The target is an NTF2 fold immunity protein domain-containing protein from Gammaproteobacteria, possibly a single domain of the full protein. Its binding site spans strands and loops, mixing tyrosines, prolines and a leucine with several acidic residues.

Target sequence: MKRLIPFVLGLFSLSQNASGMDTPESLVKSFQADYLSWNNHALKVDSAHASIKAMELAEESYKKLLSKYTLPGFKGEPIAYGSEPAHDPQKENIISSAINGDNAIVRTEFPKPYYSPIYEYHLVKAQGRWYLNQVYLVDDEGHYPGL

Starting design, an 80-residue minibinder: SNHPEMWEILKQAEGFSEETLRLALREIVALGDTAVAEGTDSFDELLEIVEDVLNEQEIVYSREMAEELVEEFQEEQRRR

This is the structural model for those sequences.
């Protein structure tokens, strides 16, 4: 009897990864949910503390968010959080997705009263898992990195 | 569609991603255009729009930057 079997835990972990972020679309929705939670927590902390302390705490927690969704060594853009979160799984709609080998692009639309941002989530597959490589705000003039 | 003079003003806000600042610019222009169409586009009304958008994302700005954005928006409207 091998009650401490790291190989079995490794196999179980692979199965769990497949259930939560096994497609580009499911990864994007998971990220949107975690981003919304991060934004709202950062805003709550900001209302309770001096803004310098709140920013430092938000930056620390954002690094944890990125570490869940990106490859090691990824460096994010400067953070922003506020009353209008940039991502929200209930409001931000996937409008297309495409896989080309180990790369994928998921496009979303975030409806707002006077404009609707378009985002492009770029994903890369590594070691059997999808990761975010970047998220762009897209318009007719360019792609602007924001992850 | 692009607003190069307004962008040059806004991009001077340090510590924010291009994505964040581009989103703010688009929101400012969209709300400003609505204000013009409704006739609620005095300098002070446009300044409130700019400040509300920047505060919505916790973007740090100077009063001068916000006023320059309004002035440039108004100049763009006059060129239309």
């Amino acid at each position: 009897m091998k009650r401490l079997i790291p190989f079995v835990l490794g196999l179980f972990s692979l199965s769990q990864n497949a259930s939560g972020m096994d497609t580009p679309e499911s990864l994007v929705k998971s990220f949107q949910a975690d981003y919304l939670s991060w934004n709202n927590h950062a805003l709550k902390v900001d209302s309770a503390h001096a803004s310098i302390k709140a920013m430092e705490l938000a930056e620390e927690s954002y690094k944890k968010l990125l570490s869940k969704y990106t490859l090691p060594g990824f460096k994010g853009e400067p953070i922003a959080y506020g009353s209008e979160p940039a991502h929200d799984p209930q409001k931000e709609n996937i409008i297309s997705s495409a896989i080309n080998g180990d790369n994928a692009i998921v496009r979303t639309e975030f409806p707002k009263p006077y404009y609707s941002p378009i985002y492009e989530y770029h994903l890369v597959k590594a070691q059997g898992r999808w990761y975010l490589n970047q998220v762009y705000l897209v318009d007719d003039e360019g792609h602007y990195p924001g992850l | 569609s692009n607003h190069p003079e307004m962008w040059e003003i806004l991009k001077q806000a340090e510590g924010f991603s291009e994505e964040t600042l581009r989103l703010a610019l688009r929101e400012i222009v969209a709300l400003g255009d609505t204000a013009v169409a409704e006739g609620t586009d005095s300098f002070d009304e446009l300044l409130e729009i700019v400040e509300d958008v920047l505060n919505e994302q916790e973007i740090v700005y100077s009063r001068e930057m916000a006023e320059e954005l309004v002035e440039e928006f108004q100049e763009e409207q006059r060129r239309r």

All structures and changes in binding described here were computed, and none was checked by experiment. At the start, the binder's second helix lay across the target from Tyr144 to Tyr114. Each mutant was made from the best design so far and compared with it.

## Mutant 1: p.Thr20Gln

For p.Thr20Gln, the predicted call was greatly reduced binding. Binder Thr20, in helix 2, had rested against target Ala80, whereas the mutant could not be placed reliably on the target. The longer glutamine may not have fitted there.

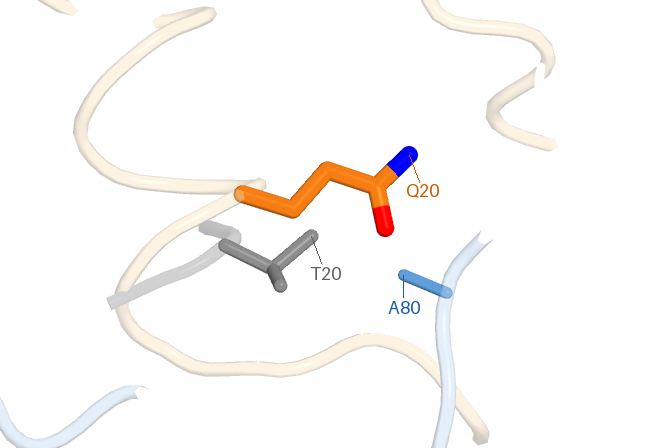
Binder p.Thr20Gln beside target Ala80, with the old side chain in gray, the new one in orange and target residues in blue. Each close-up shows one of several predicted models, with close polar atoms joined by dashes; the text follows the consensus of the predictions, so the two can differ.

## Mutant 2: p.Glu18Ala

With p.Glu18Ala, the complex was expected to form much more readily. In helix 2, Glu18 had touched target Tyr144, and alanine reached Pro145 too. Binder Trp7 also met Tyr144, and binder Glu19 gained a backbone hydrogen bond to Pro145, although contacts with target Ala80 and Ser83 disappeared. The small side chain probably let the helix settle against the strand. The mutation was carried forward.

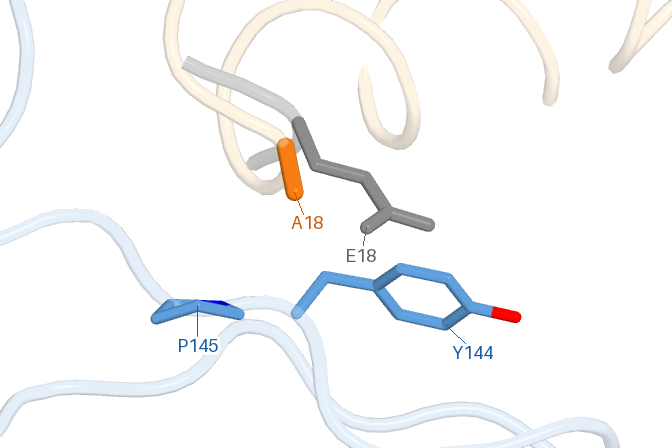
Binder p.Glu18Ala with target Tyr144 and Pro145.

## Mutant 3: p.Glu19Ser

p.Glu19Ser: modelled binding deteriorated versus the best design so far. Binder Glu19, in helix 2, had lain against target Tyr119, Leu137 and Gly146. Serine only grazed that surface, the backbone bond to target Pro145 was lost, and the binder shifted. Glutamate's longer side chain may have steadied this design.

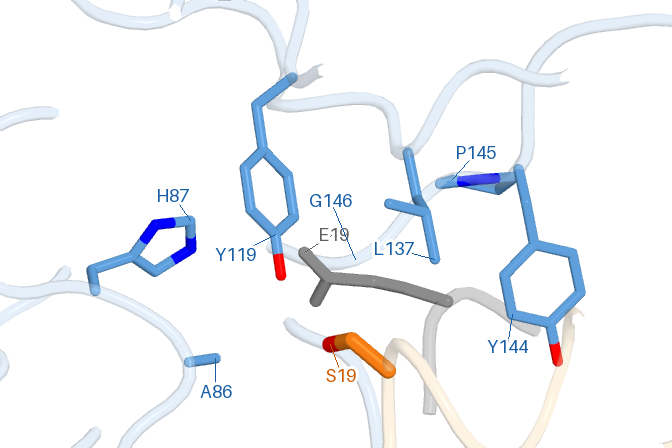
Binder p.Glu19Ser among target residues including Tyr119, Leu137 and Pro145.

## Mutant 4: p.Leu31Arg

In silico, p.Leu31Arg raised affinity for the target. Both residues at this helix 2 position leaned on target Tyr114, so the contacts alone did not explain the gain. Arginine can lay its charged end over an aromatic ring, which may have helped. Arg31 was kept.

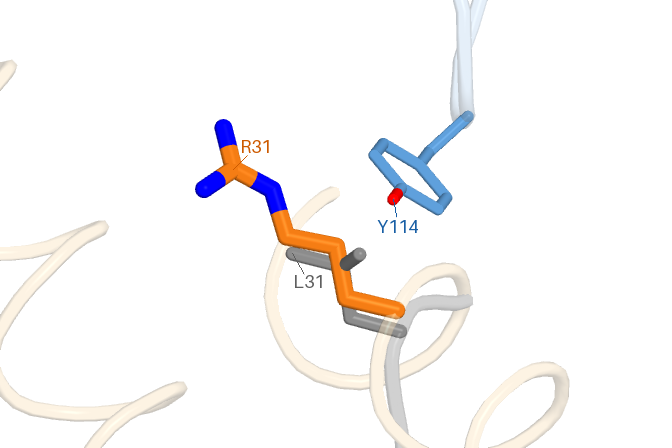
Binder p.Leu31Arg beside target Tyr114.

## Mutant 5: p.Gln57Asn

A look at p.Gln57Asn showed predicted binding essentially unmoved. Binder Gln57, in helix 3, had brushed target Ala80 and Glu84, and the shorter asparagine brushed only Ala80. There was apparently little to lose.

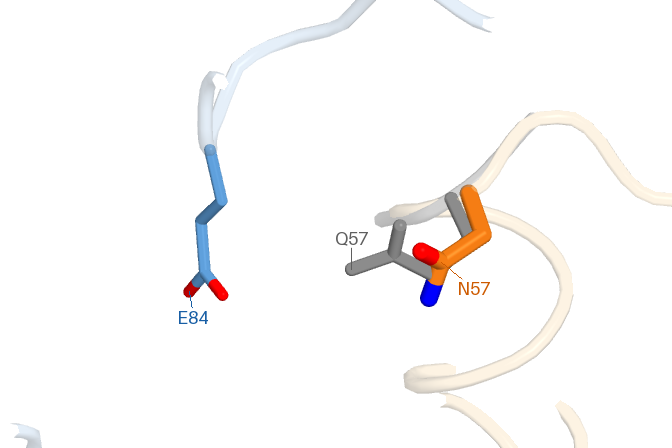
Binder p.Gln57Asn near target Glu84.

## Mutant 6: p.Arg22Asp and p.Glu56Met

For p.Arg22Asp with p.Glu56Met, the prediction was a large loss of binding, and no dependable arrangement of the complex emerged. Binder Arg22, in helix 2, had contacted target Leu137 and Glu141, formed a salt bridge with Asp139 and hydrogen-bonded to Tyr144. Binder Glu56, in helix 3, had only skimmed the target. Placing an acid among acids was the likelier cause, but neither mutation was tested alone.

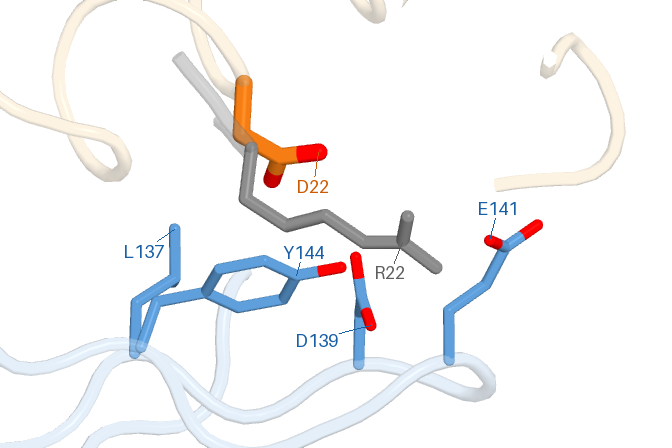
Binder p.Arg22Asp with target Leu137, Asp139, Glu141 and Tyr144.

## Mutant 7: p.Phe16Tyr and p.Glu19Ala

When the binder took p.Phe16Tyr and p.Glu19Ala, the complex was predicted to form more readily. Position 16, in the loop before helix 2, stayed in marginal contact with target Pro78. Ala19 gave up glutamate's packing but retained the backbone bond to target Pro145, while binder Arg22's contact with target Glu141 became a salt bridge. This mutant alone could not apportion the credit. Both mutations were carried forward.

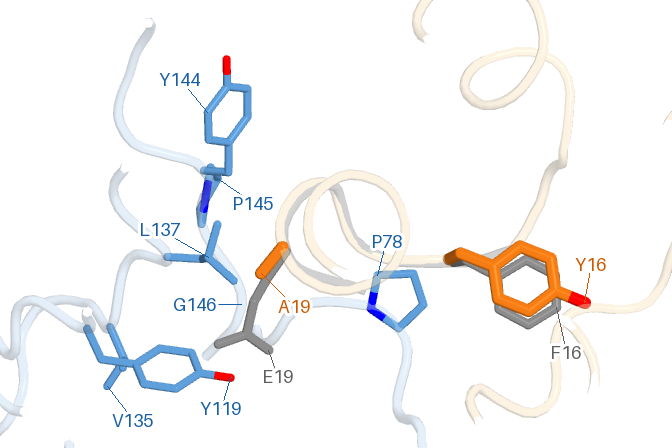
Binder p.Phe16Tyr and p.Glu19Ala with target residues including Pro78, Tyr119, Leu137 and Pro145.

## Mutant 8: p.Ala19Ser

p.Ala19Ser: computed binding held steady versus the best design so far. Serine preserved the backbone bond to target Pro145, which it had not done in mutant 3. In this background the two small residues seemed interchangeable, and alanine stayed.

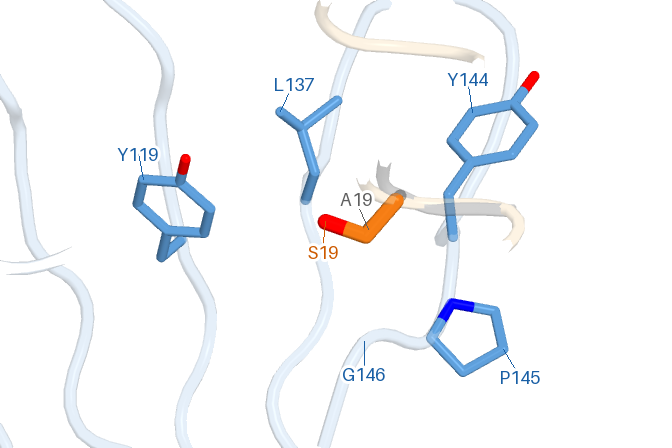
Binder p.Ala19Ser with target residues including Tyr119, Leu137 and Pro145.

## Mutant 9: p.Ser17His

In the model, p.Ser17His lowered affinity. Binder Ser17, just before helix 2, had touched target Glu77. Histidine added contacts with target Ala80 and Gly146, including a hydrogen bond to the Gly146 backbone. These gains did not explain the decline, though fitting a ring there may have carried a cost.

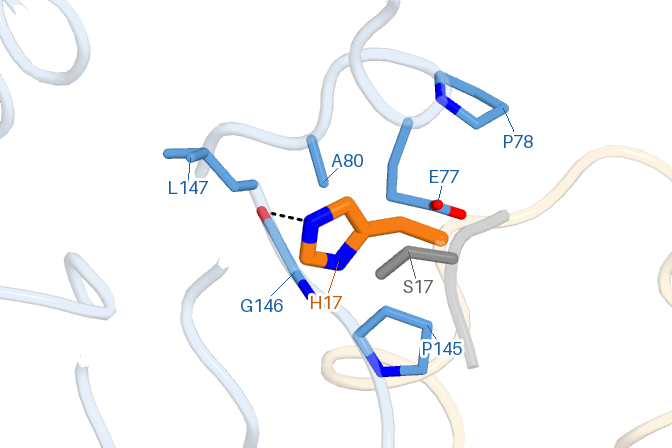
Binder p.Ser17His with target residues including Glu77, Ala80 and Gly146.

## Mutant 10: p.Ala19Ile

A look at p.Ala19Ile showed predicted binding severely impaired. Isoleucine kept the backbone bond and pressed against target Tyr119, Leu137, Pro145 and Gly146. However, binder Ala18 lost target Pro145, and binder Leu23 lost target Tyr115. The branched side chain may have wedged its neighbours away.

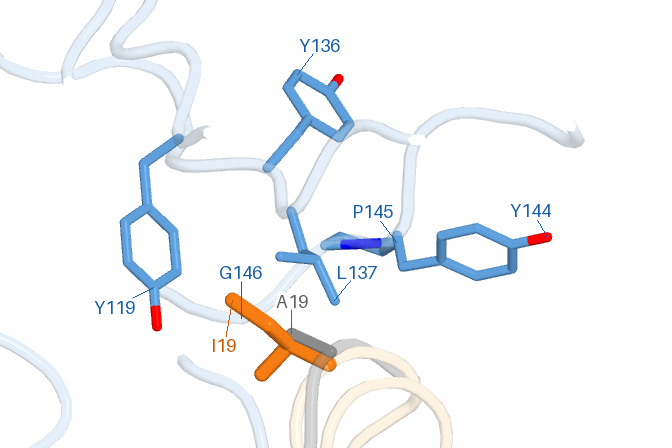
Binder p.Ala19Ile with target residues including Tyr119, Leu137, Pro145 and Gly146.

## Mutant 11: p.Ser17Trp and p.Ala19Phe

For p.Ser17Trp with p.Ala19Phe, the predicted call was much weaker binding. The small originals had sat against target Glu77 and Pro145, respectively, and with two aromatic replacements the binder found no convincing placement. Crowding was plausible, although the blame could not be divided.

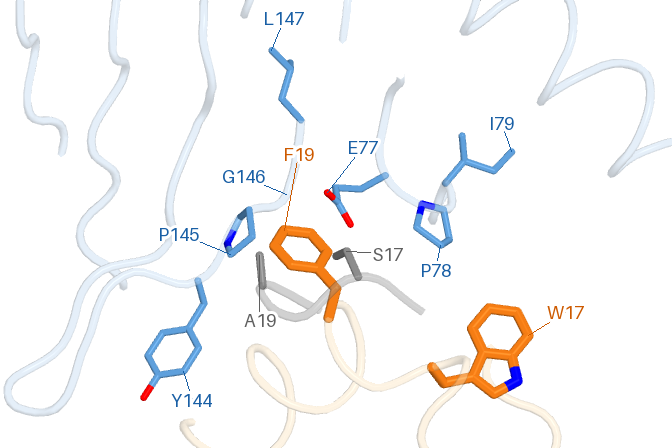
Binder p.Ser17Trp and p.Ala19Phe laid onto the earlier design's pose, with target residues including Glu77, Tyr144 and Pro145.

## Mutant 12: p.Ser1Glu

With p.Ser1Glu, the complex was expected to form about as readily as before. The binder's first residue had lightly touched target Asp140 and Glu141, and glutamate just reached Glu141. A loosely engaged chain end could probably keep the added charge out of the way.

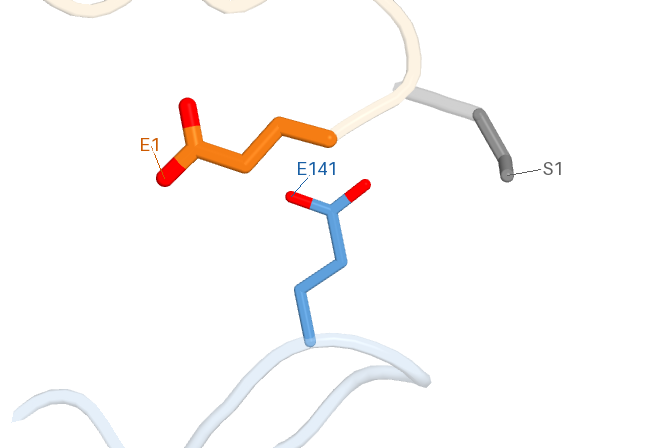
Binder p.Ser1Glu near target Glu141, with the old binder laid onto the new pose.

## Mutant 13: p.Arg31Tyr

p.Arg31Tyr: modelled binding deteriorated sharply versus the best design so far. Binder Arg31 had rested on target Tyr114, but tyrosine made no lasting contact and the binder sat differently. Since leucine and arginine had both held this contact, a rigid ring may have been the wrong shape.

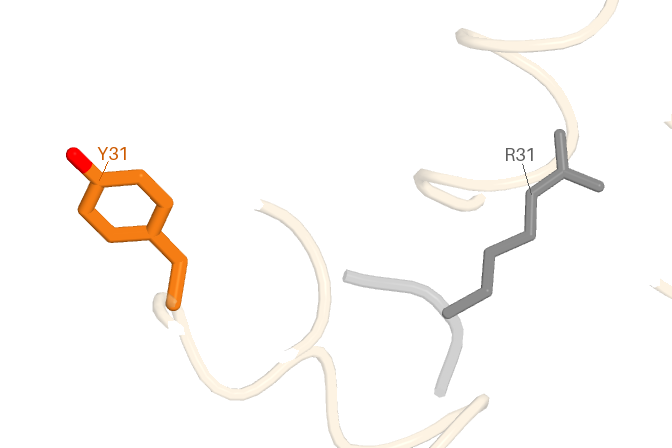
Binder p.Arg31Tyr, with the old binder laid onto the new pose and no target residue close enough to draw.

## Mutant 14: p.Ala18Glu

In silico, p.Ala18Glu lowered affinity. Restoring glutamate removed this position's contact with target Pro145 and binder Trp7's contact with Tyr144. Binder Arg22 also lost target Leu137 and its salt bridge to Asp139. Contacts with target Ala80 and Ser83 returned but apparently did not compensate, in agreement with mutant 2.

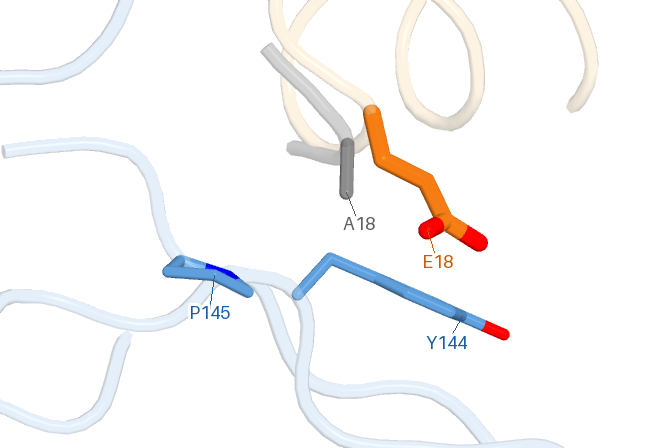
Binder p.Ala18Glu with target Tyr144 and Pro145.

## Mutant 15: p.Asn2Asp

A look at p.Asn2Asp showed no real movement in predicted binding. Near the binder's N terminus, Asn2 had made a backbone hydrogen bond with target Glu141. Aspartate lost that bond and set a like charge beside Glu141, whose salt bridge to binder Arg22 also disappeared. Interactions with Glu141 therefore seemed to count for little.

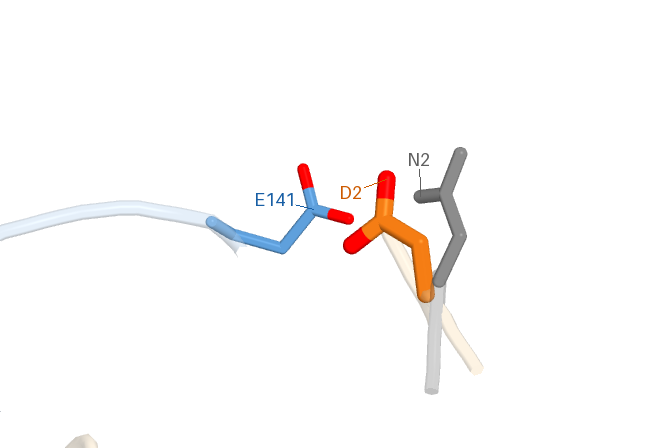
Binder p.Asn2Asp beside target Glu141.

## Mutant 16: p.Glu58His

For p.Glu58His, the predicted call was about the same binding. Binder Glu58, in the loop after helix 3, had grazed target Tyr81 and Gly82. Histidine settled against Tyr81 and hydrogen-bonded to target Asp46. These peripheral contacts may only have repaid the cost of displacing water.

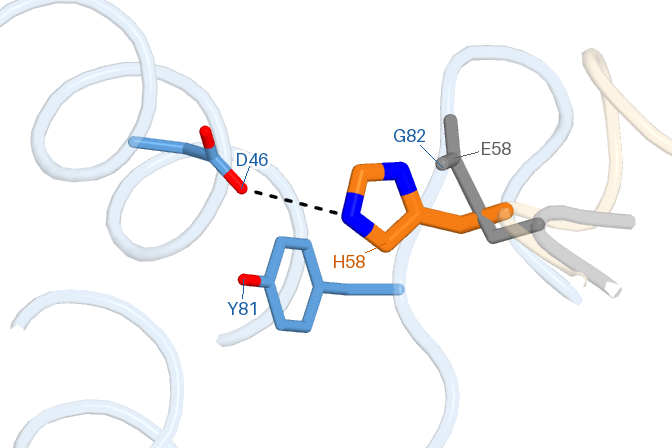
Binder p.Glu58His with target Asp46, Tyr81 and Gly82.

## Mutant 17: p.Ala19His

When the binder took p.Ala19His, the complex was predicted to form less readily. Histidine retained the backbone bond and reached target Tyr119, Leu137 and Gly146. As with isoleucine, binder Ala18 came away from target Pro145, again suggesting that bulk here disturbed the neighbouring fit.

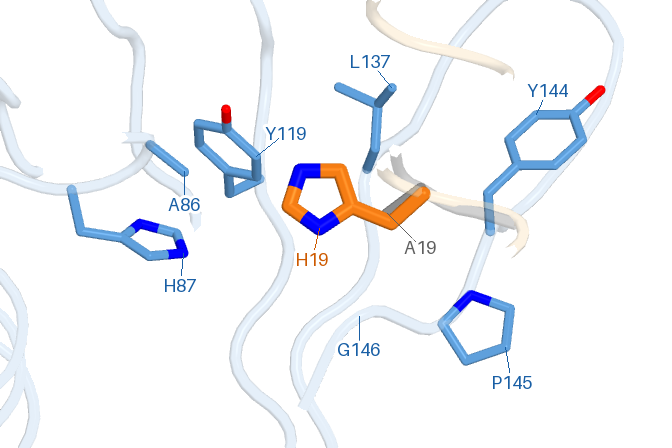
Binder p.Ala19His with target residues including Tyr119, Leu137, Pro145 and Gly146.

## Mutant 18: p.Ser1Asn and p.Asn2Arg

p.Ser1Asn with p.Asn2Arg: computed binding held steady versus the best design so far. Binder position 1 still skimmed target Asp140 and Glu141. Arg2 traded asparagine's packing and backbone bond with Glu141 for a faint touch, forming no salt bridge despite the opposite charges.

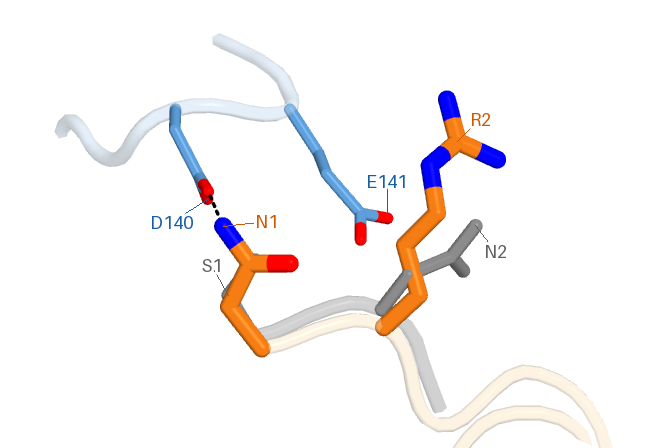
Binder p.Ser1Asn and p.Asn2Arg near target Asp140 and Glu141.

## Mutant 19: p.Tyr16Phe

In the model, p.Tyr16Phe greatly lowered affinity. Binder Tyr16 had hardly reached target Pro78, and phenylalanine instead grazed target Glu84. Binder Arg22 lost its salt bridge to Glu141, but mutant 15 had tolerated that loss, so the contacts left the drop unexplained. The comparison isolated the tyrosine hydroxyl and suggested that Tyr16 had driven the gain in mutant 7.

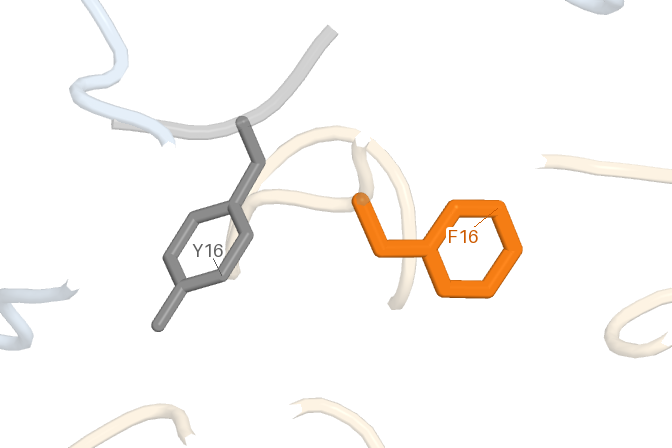
Binder p.Tyr16Phe, with the old binder laid onto the new pose and no target residue close enough to draw.

## The resulting design

The best design overall was mutant 7, carrying p.Phe16Tyr, p.Glu18Ala, p.Glu19Ala and p.Leu31Arg. It was predicted to bind far better than the start, with a confidently modelled interface.

Final sequence: SNHPEMWEILKQAEGYSAATLRLALREIVARGDTAVAEGTDSFDELLEIVEDVLNEQEIVYSREMAEELVEEFQEEQRRR

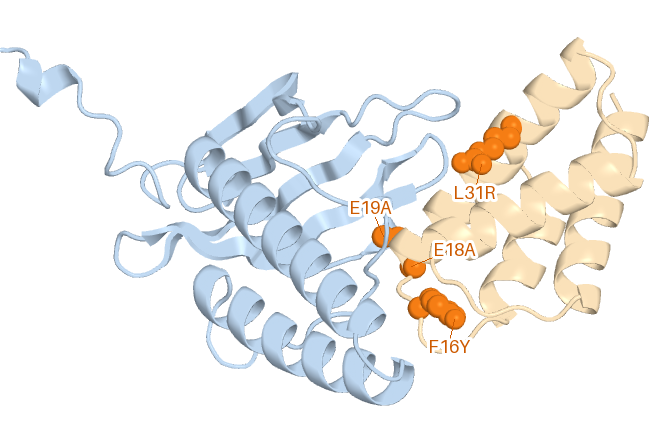
The whole final complex, with the target in pale blue, the binder in pale orange and side chains that differ from the start as orange spheres.

The predictions favored an interface carried by binder helix 2. At one end, they preferred a small alanine at 18 against target Tyr144 and Pro145, accompanied by Trp7 on Tyr144 and a backbone bond from position 19 to Pro145. In the middle, binder Arg22 and Arg26 paired with the acidic patch around target Asp139, Leu23 covered target Tyr115, Pro117 and Leu137, and Glu27 paired with target Lys112. Of those four, only Arg22 was mutated, and never alone. At the far end, binder Ala30, Arg31 and Thr34 met target Tyr114, with arginine preferred at 31.

The predictions also favored tyrosine at binder position 16, serine at 17 and threonine at 20. Alanine and serine served equally at 19, although glutamate had beaten serine earlier and was never tried alongside Tyr16. They argued against rings at 17, isoleucine or rings at 19, glutamate at 18, glutamine at 20, tyrosine at 31 and probably an acid at 22. Mutations at 1, 2, 57 and 58 made little difference, and extra contacts were no guarantee of better predicted binding.